Student: Which surface of the target does this minibinder cover?

Tutor: The target is archaeal 50S ribosomal protein L18e. The binder's two helices lie along its N-terminal helices, where nonpolar side chains sit among charged ones, and reach its C-terminal end.

Student: The target sequence is MTKTNKEVLQMITNLKNMESKLISRVADEISRTGKKGREVNLTRLNRFTKENETIIVPGKVLGGGDIDHKITISALKFSRGALSKLEKSGSKIVPLYELMKEPVQGKKIRIIG

The starting binder is HHHEERQRILQRLIRQIIRLLRSAERLFEKIRRRRENGKEVSFGDWERLNALLEAISRKLDQAEAIALQ

Backbone model:
């Protein structure tokens, strides 16, 4: 490895750290209670997500509509109807703090608002 | 020649990543300020932020792979 490669790898590491800090700030902002959030129903989730995607909704998930594939999803709140239908689709509901703590390298996290 | 071309590609990727990070930070601050002021953030702004973050991640992976060659 040349001196130039070492400097480039260090710059890449620094940029990765900047990205990681920004992602952490985004997750913290989404998790803040008392802020006005989005309301997203299952029809919208079904239309804009694909099977096995990891989704963050910055607000509440409503039970309107249906979802025909499984996703991993975190939101501030879920209506009772949304919980039931997500469970039936095989979807996994996770706390936002769990997504923030676990390394999701190589996985895409989508924000649906 | 091969080394020079690789360095040119890496420098371009690094500049692109920096521009994307600045754009994502500005968009996030817009979103944060709107929420602090009690306003709803547009659906498109959240999706644009996600797209920027995904592009940054892809370009970082690409730059790292090239640098390790």
């Amino acid at each position: 490895m040349t001196k130039t490669n070492k400097e480039v790898l260090q710059m890449i590491t620094n940029l990765k750290n900047m990205e990681s800090k920004l992602i952490s700030r985004v997750a913290d902002e989404i998790s803040r209670t008392g802020k006005k959030g989005r309301e997203v129903n299952l029809t919208r989730l079904n239309r804009f997500t694909k099977e096995n995607e990891t989704i963050i909704v910055p607000g509440k998930v409503l039970g309107g509509g249906d979802i025909d594939h499984k996703i991993t999803i975190s939101a501030l709140k879920f209506s009772r109807g949304a919980l039931s239908k997500l469970e039936k689709s095989g979807s996994k509901i996770v706390p936002l703090y769990e997504l923030m703590k676990e390394p999701v390298q190589g996985k895409k996290i989508r924000i649906i608002g | 020649h091969h080394h020079e071309e690789r360095q040119r590609i890496l420098q371009r990727l690094i500049r692109q990543i920096i521009r994307l990070l600045r754009s994502a930070e500005r968009l996030f601050e817009k979103i944060r300020r709107r929420r602090e002021n009690g306003k709803e953030v547009s659906f498109g702004d959240w999706e644009r932020l996600n797209a920027l973050l995904e592009a940054i991640s892809r370009k970082l992976d690409q730059a790292e792979a090239i640098a390790l060659q």

How are replacements judged?

Tutor: All structures and outcomes are computed predictions, not measurements. Each trial is compared with the parent, the best design so far.

Student: The first trial makes Ile17Tyr, Glu54Asp and Ala67Asn in the binder. Ile17 touches target Leu15, Glu54 grazes target Ile109 and Arg110, and Ala67 meets target Leu9. Is this favourable for binding?

Tutor: It is predicted to be neutral, so the parent stays. Tyr17 adds hydrogen bonds to target Glu19 and the Leu15 backbone, and Asn67 shifts to target Val8 and Ile12. Packing lost elsewhere may offset the new bonds.

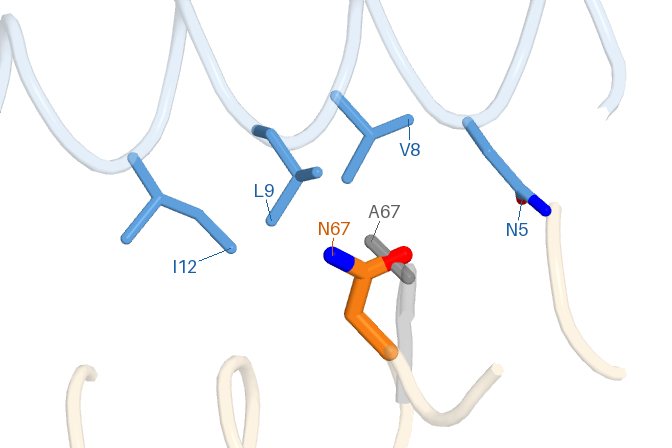
Ala67Asn beside target Val8, Leu9 and Ile12, with the old side chain gray, the new one orange and target residues blue. Throughout, dashed lines are the polar contacts of just the one model drawn; the text follows the consensus of the predictions, so the two can differ.

Student: What happens to binding with Leu10Phe, Glu36Gln and Glu64Gln? Leu10 touches target Val8, while the glutamates pair with target Arg32 and Lys16, respectively.

Tutor: Predicted binding stays put. Phe10 also reaches target Met11 and Ile12, but both salt bridges go, although Gln64 hydrogen-bonds to Lys16. Extra nonpolar contact may balance the lost charge pairs.

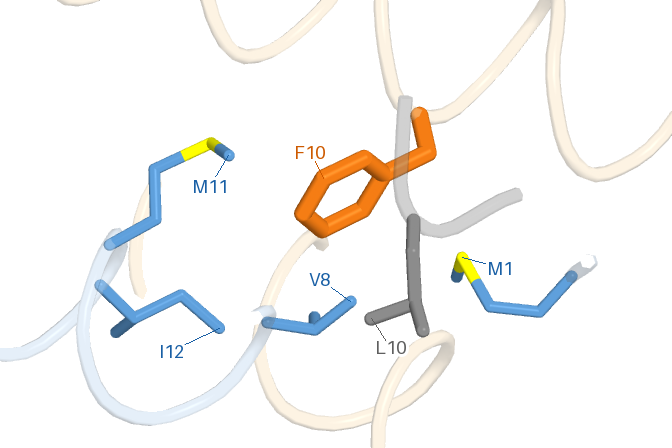
Leu10Phe with target Val8, Met11 and Ile12.

Student: Are His1Asn and Phe43Asp likely to make the binder stickier? His1 has no steady contact, and Phe43 rests against target Arg38, Arg44 and Gly113.

Tutor: No, the prediction is about unchanged. Asp43 trades that packing for a salt bridge with Arg38, suggesting this basic patch does not require an aromatic ring.

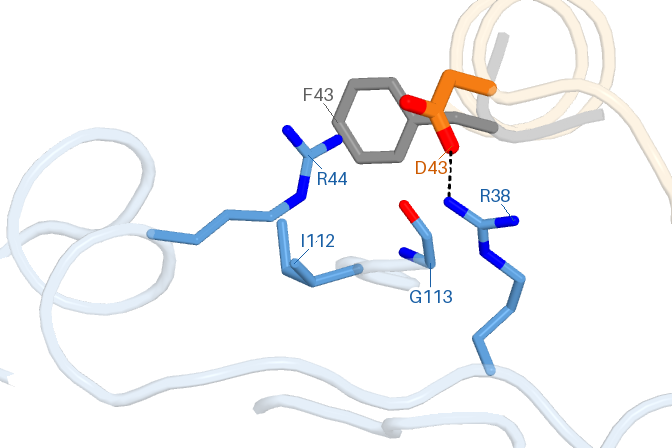
Phe43Asp with target Arg38, Arg44 and Gly113.

Student: Could you say whether Ile17Val, Leu21Tyr and Glu25Arg are favourable? The old residues touch target Leu15, Met18 with Glu19, and Leu22, respectively.

Tutor: They are neutral in the prediction. Val17 keeps Leu15, Tyr21 lies against Met18 and Leu22, and Arg25 approaches the target's own Arg25. Those like charges should repel, yet no net cost shows.

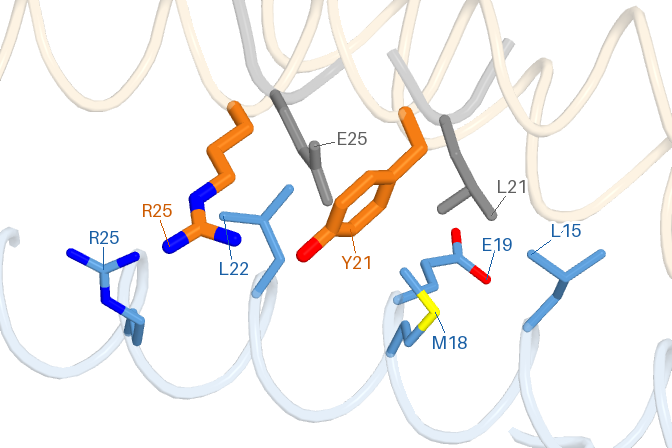
Leu21Tyr and Glu25Arg with target Met18, Glu19, Leu22 and Arg25.

Student: How does binding respond to Gly38Ala and Glu47Asn? Gly38, in the binder's loop, has no steady contact, and Glu47 only brushes target Gly113.

Tutor: It is predicted to rise, and this becomes the parent. Neither new residue holds a target contact. Elsewhere, binder Leu49 moves from target Val26 to Ile111, and binder Asp61 pairs with target Lys108. The second helix may settle differently, but neither replacement can be credited alone.

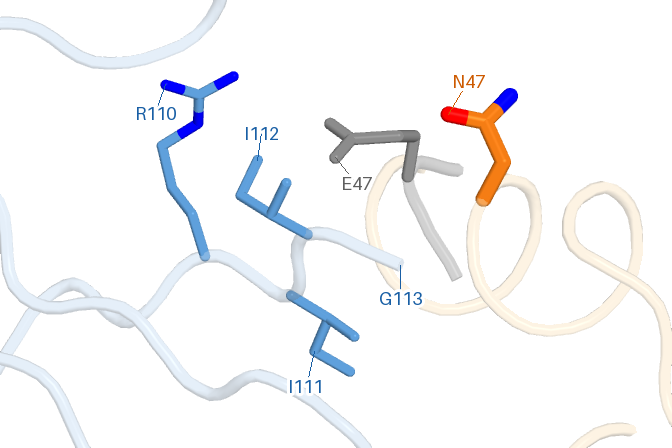
Glu47Asn with target Arg110, Ile111 and Gly113.

Student: Would Val41Ala and Ala63Gln make it stickier? Val41 grazes target Arg38, and Ala63 sits against target Ile12.

Tutor: No, it is predicted to be far less sticky. Ala41 loses its contact, Gln63 still meets Ile12, and binder Leu49 slips back to target Val26. A polar amide may suit Ile12 poorly, though trimming the loop's valine could also be responsible.

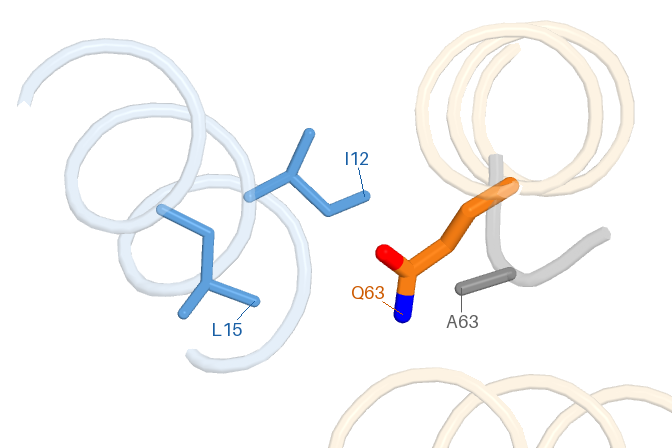
Ala63Gln with target Ile12 and Leu15.

Student: Are Ile14Tyr and Asn50Glu favourable? Ile14 touches target Met11. Asn50 lies against target Arg110 and Ile111, hydrogen-bonding to the latter's backbone.

Tutor: No, they are predicted to be strongly unfavourable. Tyr14 touches Met11 and target Leu15. Glu50 gains a salt bridge with Arg110 but loses the backbone bond, perhaps because a charged carboxylate cannot donate a hydrogen bond. Tyrosine's bulk may also contribute.

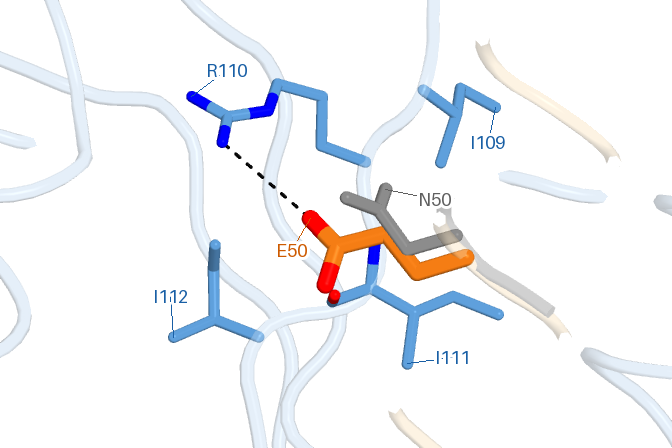
Asn50Glu with target Arg110 and Ile111.

Student: What happens with Glu25Gln, Leu49Ile and Ala67Lys? The old residues touch target Leu22, Ile111 and Leu9, respectively.

Tutor: Predicted binding drops sharply. Gln25 hardly reaches Leu22, Ile49 leaves Ile111 for target Val26, and Lys67 stays on Leu9 while binder Leu68 loses it. Either isoleucine's branching or a long, charged residue beside Leu9 could disturb the fit.

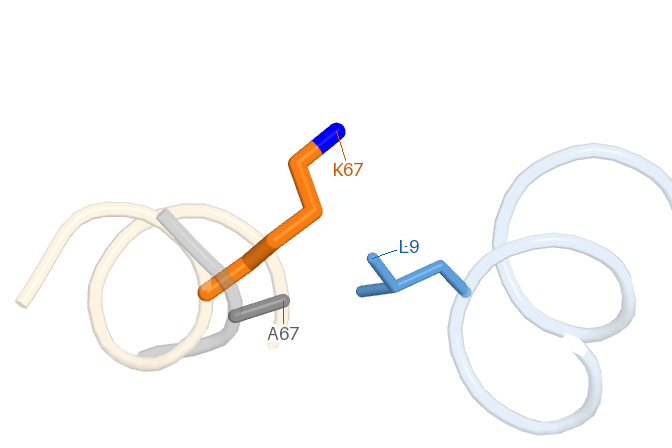
Ala67Lys beside target Leu9, with the old binder laid onto the new pose.

Student: Are Leu27Ala and Asn50Ser likely to make it stickier? Leu27 has no steady target contact, and Asn50 still touches target Arg110 and bonds to the Ile111 backbone.

Tutor: Yes, it is predicted to be stickier, and both replacements carry forward. Ser50 keeps the backbone bond and packs against Ile111, while binder Trp46 regains target Ile30. A short hydroxyl side chain may let the helix sit closer, although Ala27 could help indirectly.

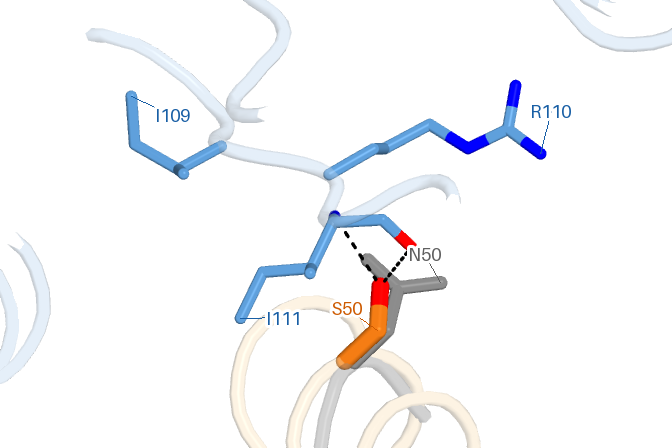
Asn50Ser with target Ile109, Arg110 and Ile111.

Student: Is it favourable to restore three starting residues with Ala27Leu, Asn47Glu and Ser50Asn? Of the current three, only Ser50 has a steady contact, with target Ile111.

Tutor: No, the predicted loss is large. Asn50 touches target Arg110 without bonding to Ile111, and the other two make no steady contact. Only Ala38 now differs from the start, so it seems insufficient to sustain the gains alone.

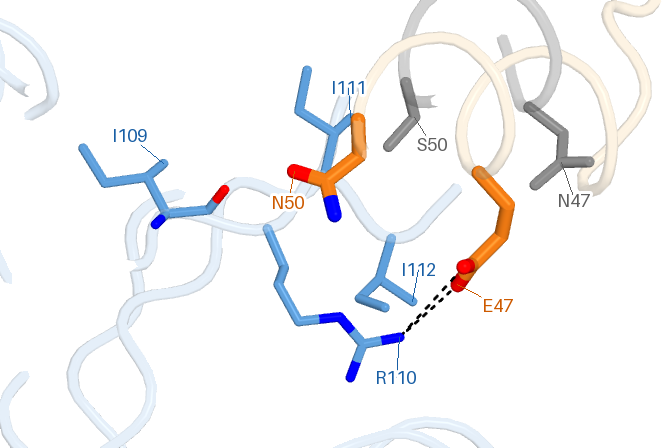
Ser50Asn and Asn47Glu with target Arg110, Ile111 and Ile112.

Student: What do Leu21Pro, Glu25Tyr and Ala38Glu do to binding? Leu21 touches target Leu15, Met18 and Glu19, Glu25 skims target Leu22, and Ala38 has no steady partner.

Tutor: Binding is expected to stay about level, and the parent stands. Pro21 makes only faint contact, while Tyr25 packs against Leu22. That packing may compensate, but proline usually disrupts a helix, so I would treat this tolerance cautiously.

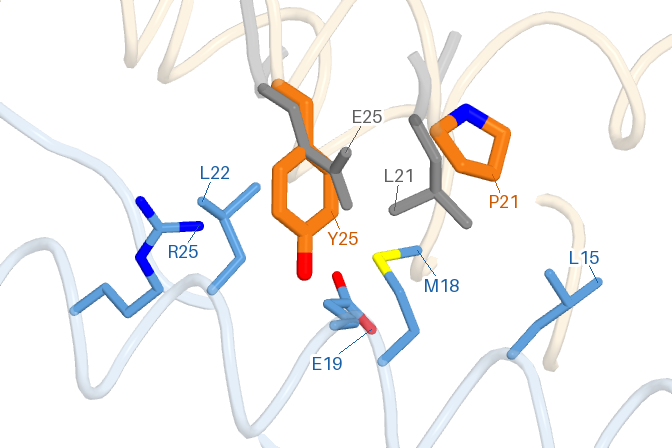
Leu21Pro and Glu25Tyr with target Leu15, Met18, Glu19 and Leu22.

Student: Would Glu25Asp, Phe28Arg and Asp61Asn make it stickier? Glu25 skims target Leu22, Phe28 covers target Leu22, Arg25, Val26 and Glu29, and Asp61 pairs with target Lys108.

Tutor: No, it is likely unchanged in the prediction. Asp25 forms a salt bridge with target Arg25, while Asn61 gives one up. Arg28 packs against target Arg25 and Val26 despite the like charge, its long carbon chain perhaps standing in for the ring.

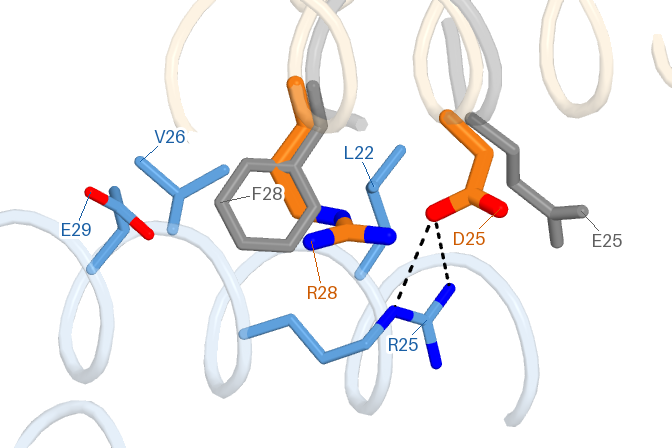
Phe28Arg and Glu25Asp with target Leu22, Arg25, Val26 and Glu29.

Student: Are Ile17Met and Ala63Leu favourable? Ile17 touches target Leu15, and Ala63 touches target Ile12.

Tutor: The prediction is neutral. Both keep their partners, though binder Ala67 and Leu68 lose target Leu9. Since leucine is tolerated at 63, size alone seems unlikely to explain the earlier drop involving glutamine.

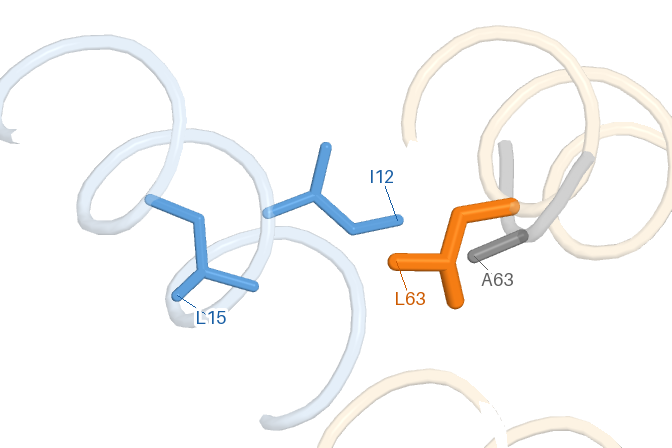
Ala63Leu with target Ile12 and Leu15.

Student: What happens to binding with Ala38Asp, Phe43Ser and Arg58Ser? Ala38 has no steady contact, Phe43 now rests on target Gly113, and Arg58 grazes target Lys108.

Tutor: It is predicted to go up, making this the parent. Asp38 pairs with target Lys35, and binder Glu40 with target Lys36. Ser43 hydrogen-bonds to target Arg44 and the Gly113 backbone. Ser58 makes no steady contact but removes a positive charge near Lys108. All three plausibly suit this basic region, though their shares are unknown.

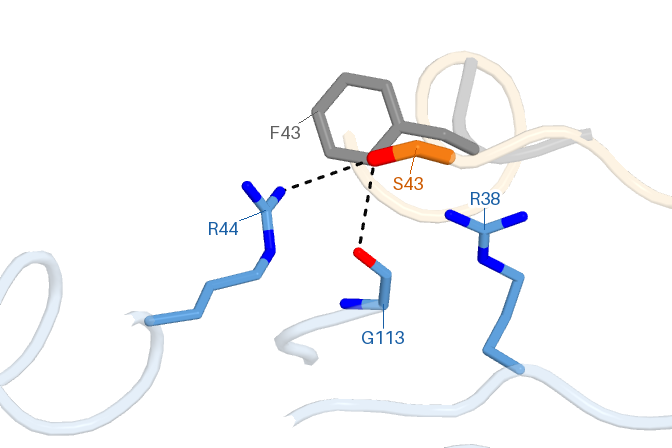
Phe43Ser with target Arg38, Arg44 and Gly113.

Student: Are Ser23Ala and Ser43Asp likely to make it stickier? Ser23 has no steady contact, while Ser43 bonds to target Arg44 and Gly113.

Tutor: No, it is predicted to be less sticky. Asp43 exchanges both hydrogen bonds for a salt bridge with target Arg38. Aspartate roughly matched phenylalanine earlier, so serine may fit better than either, although Ala23 could share the blame.

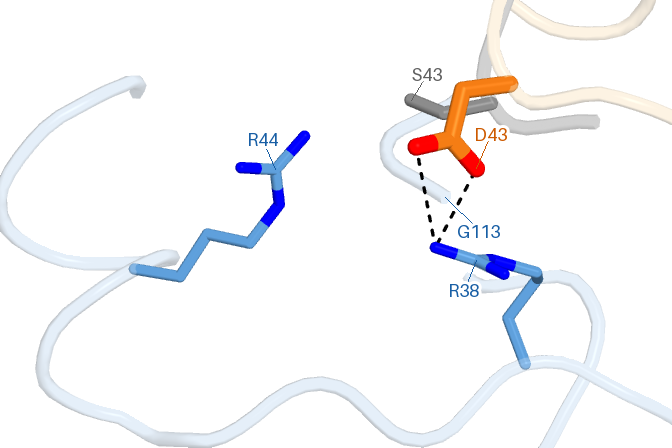
Ser43Asp with target Arg38, Arg44 and Gly113.

Student: Could you say whether Ile17His and Leu60Tyr are favourable? Both old residues touch target Leu15, and Leu60 also touches target Lys16.

Tutor: They are predicted to be unfavourable. His17 keeps Leu15, and Tyr60 adds hydrogen bonds to target Glu19 and the backbone of Leu15 and Lys16. These contacts do not explain the decline, though burying polar groups may carry a cost.

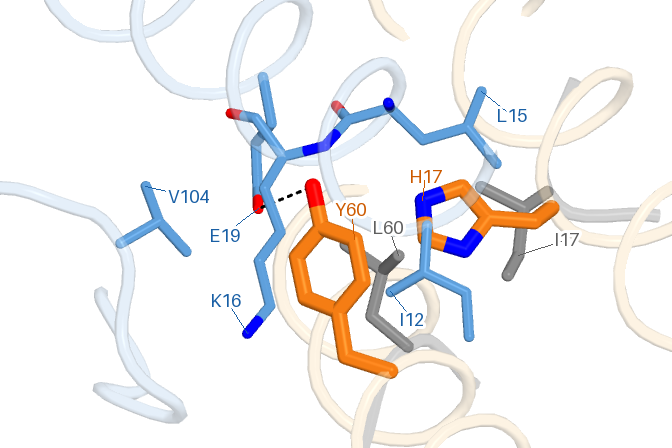
Leu60Tyr and Ile17His with target Leu15, Lys16 and Glu19.

Student: Which design is best overall?

Tutor: The one carrying Leu27Ala, Gly38Asp, Phe43Ser, Glu47Asn, Asn50Ser and Arg58Ser. Its predicted binding is far better than the start's, and its modelled interface is confident.

Its sequence is HHHEERQRILQRLIRQIIRLLRSAERAFEKIRRRRENDKEVSSGDWNRLSALLEAISSKLDQAEAIALQ

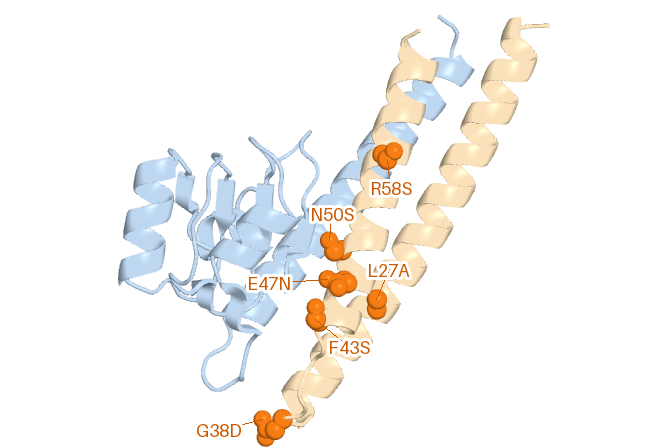
The final complex, with the target pale blue, the binder pale orange and side chains that differ from the start as orange spheres.

Student: What does this target want from a binder?

Tutor: The predictions favour a largely nonpolar face along its helices. Binder Leu10, Ile14, Ile17, Leu21, Leu60, Ala63, Ala67 and Leu68 cover the stretch from target Val8 to Glu19, and binder Phe28 covers target Leu22 and Val26. Extra bulk there brings no clear gain.

At the target's C-terminal end, they favour binder Trp46 and Leu49 against Ile111, with small hydrogen-bonding serines at 43 and 50. Around the edges, binder Glu36, Asp38, Glu40, Glu54 and Glu64 meet target lysines and arginines, and binder Arg35 meets target Glu29.

They argue against trading the serines' hydrogen bonds for salt bridges. Tyrosine at 14 or 60, histidine at 17, alanine at 41, isoleucine at 49, glutamine at 63 and lysine at 67 also warrant caution, though each is tested only alongside other replacements.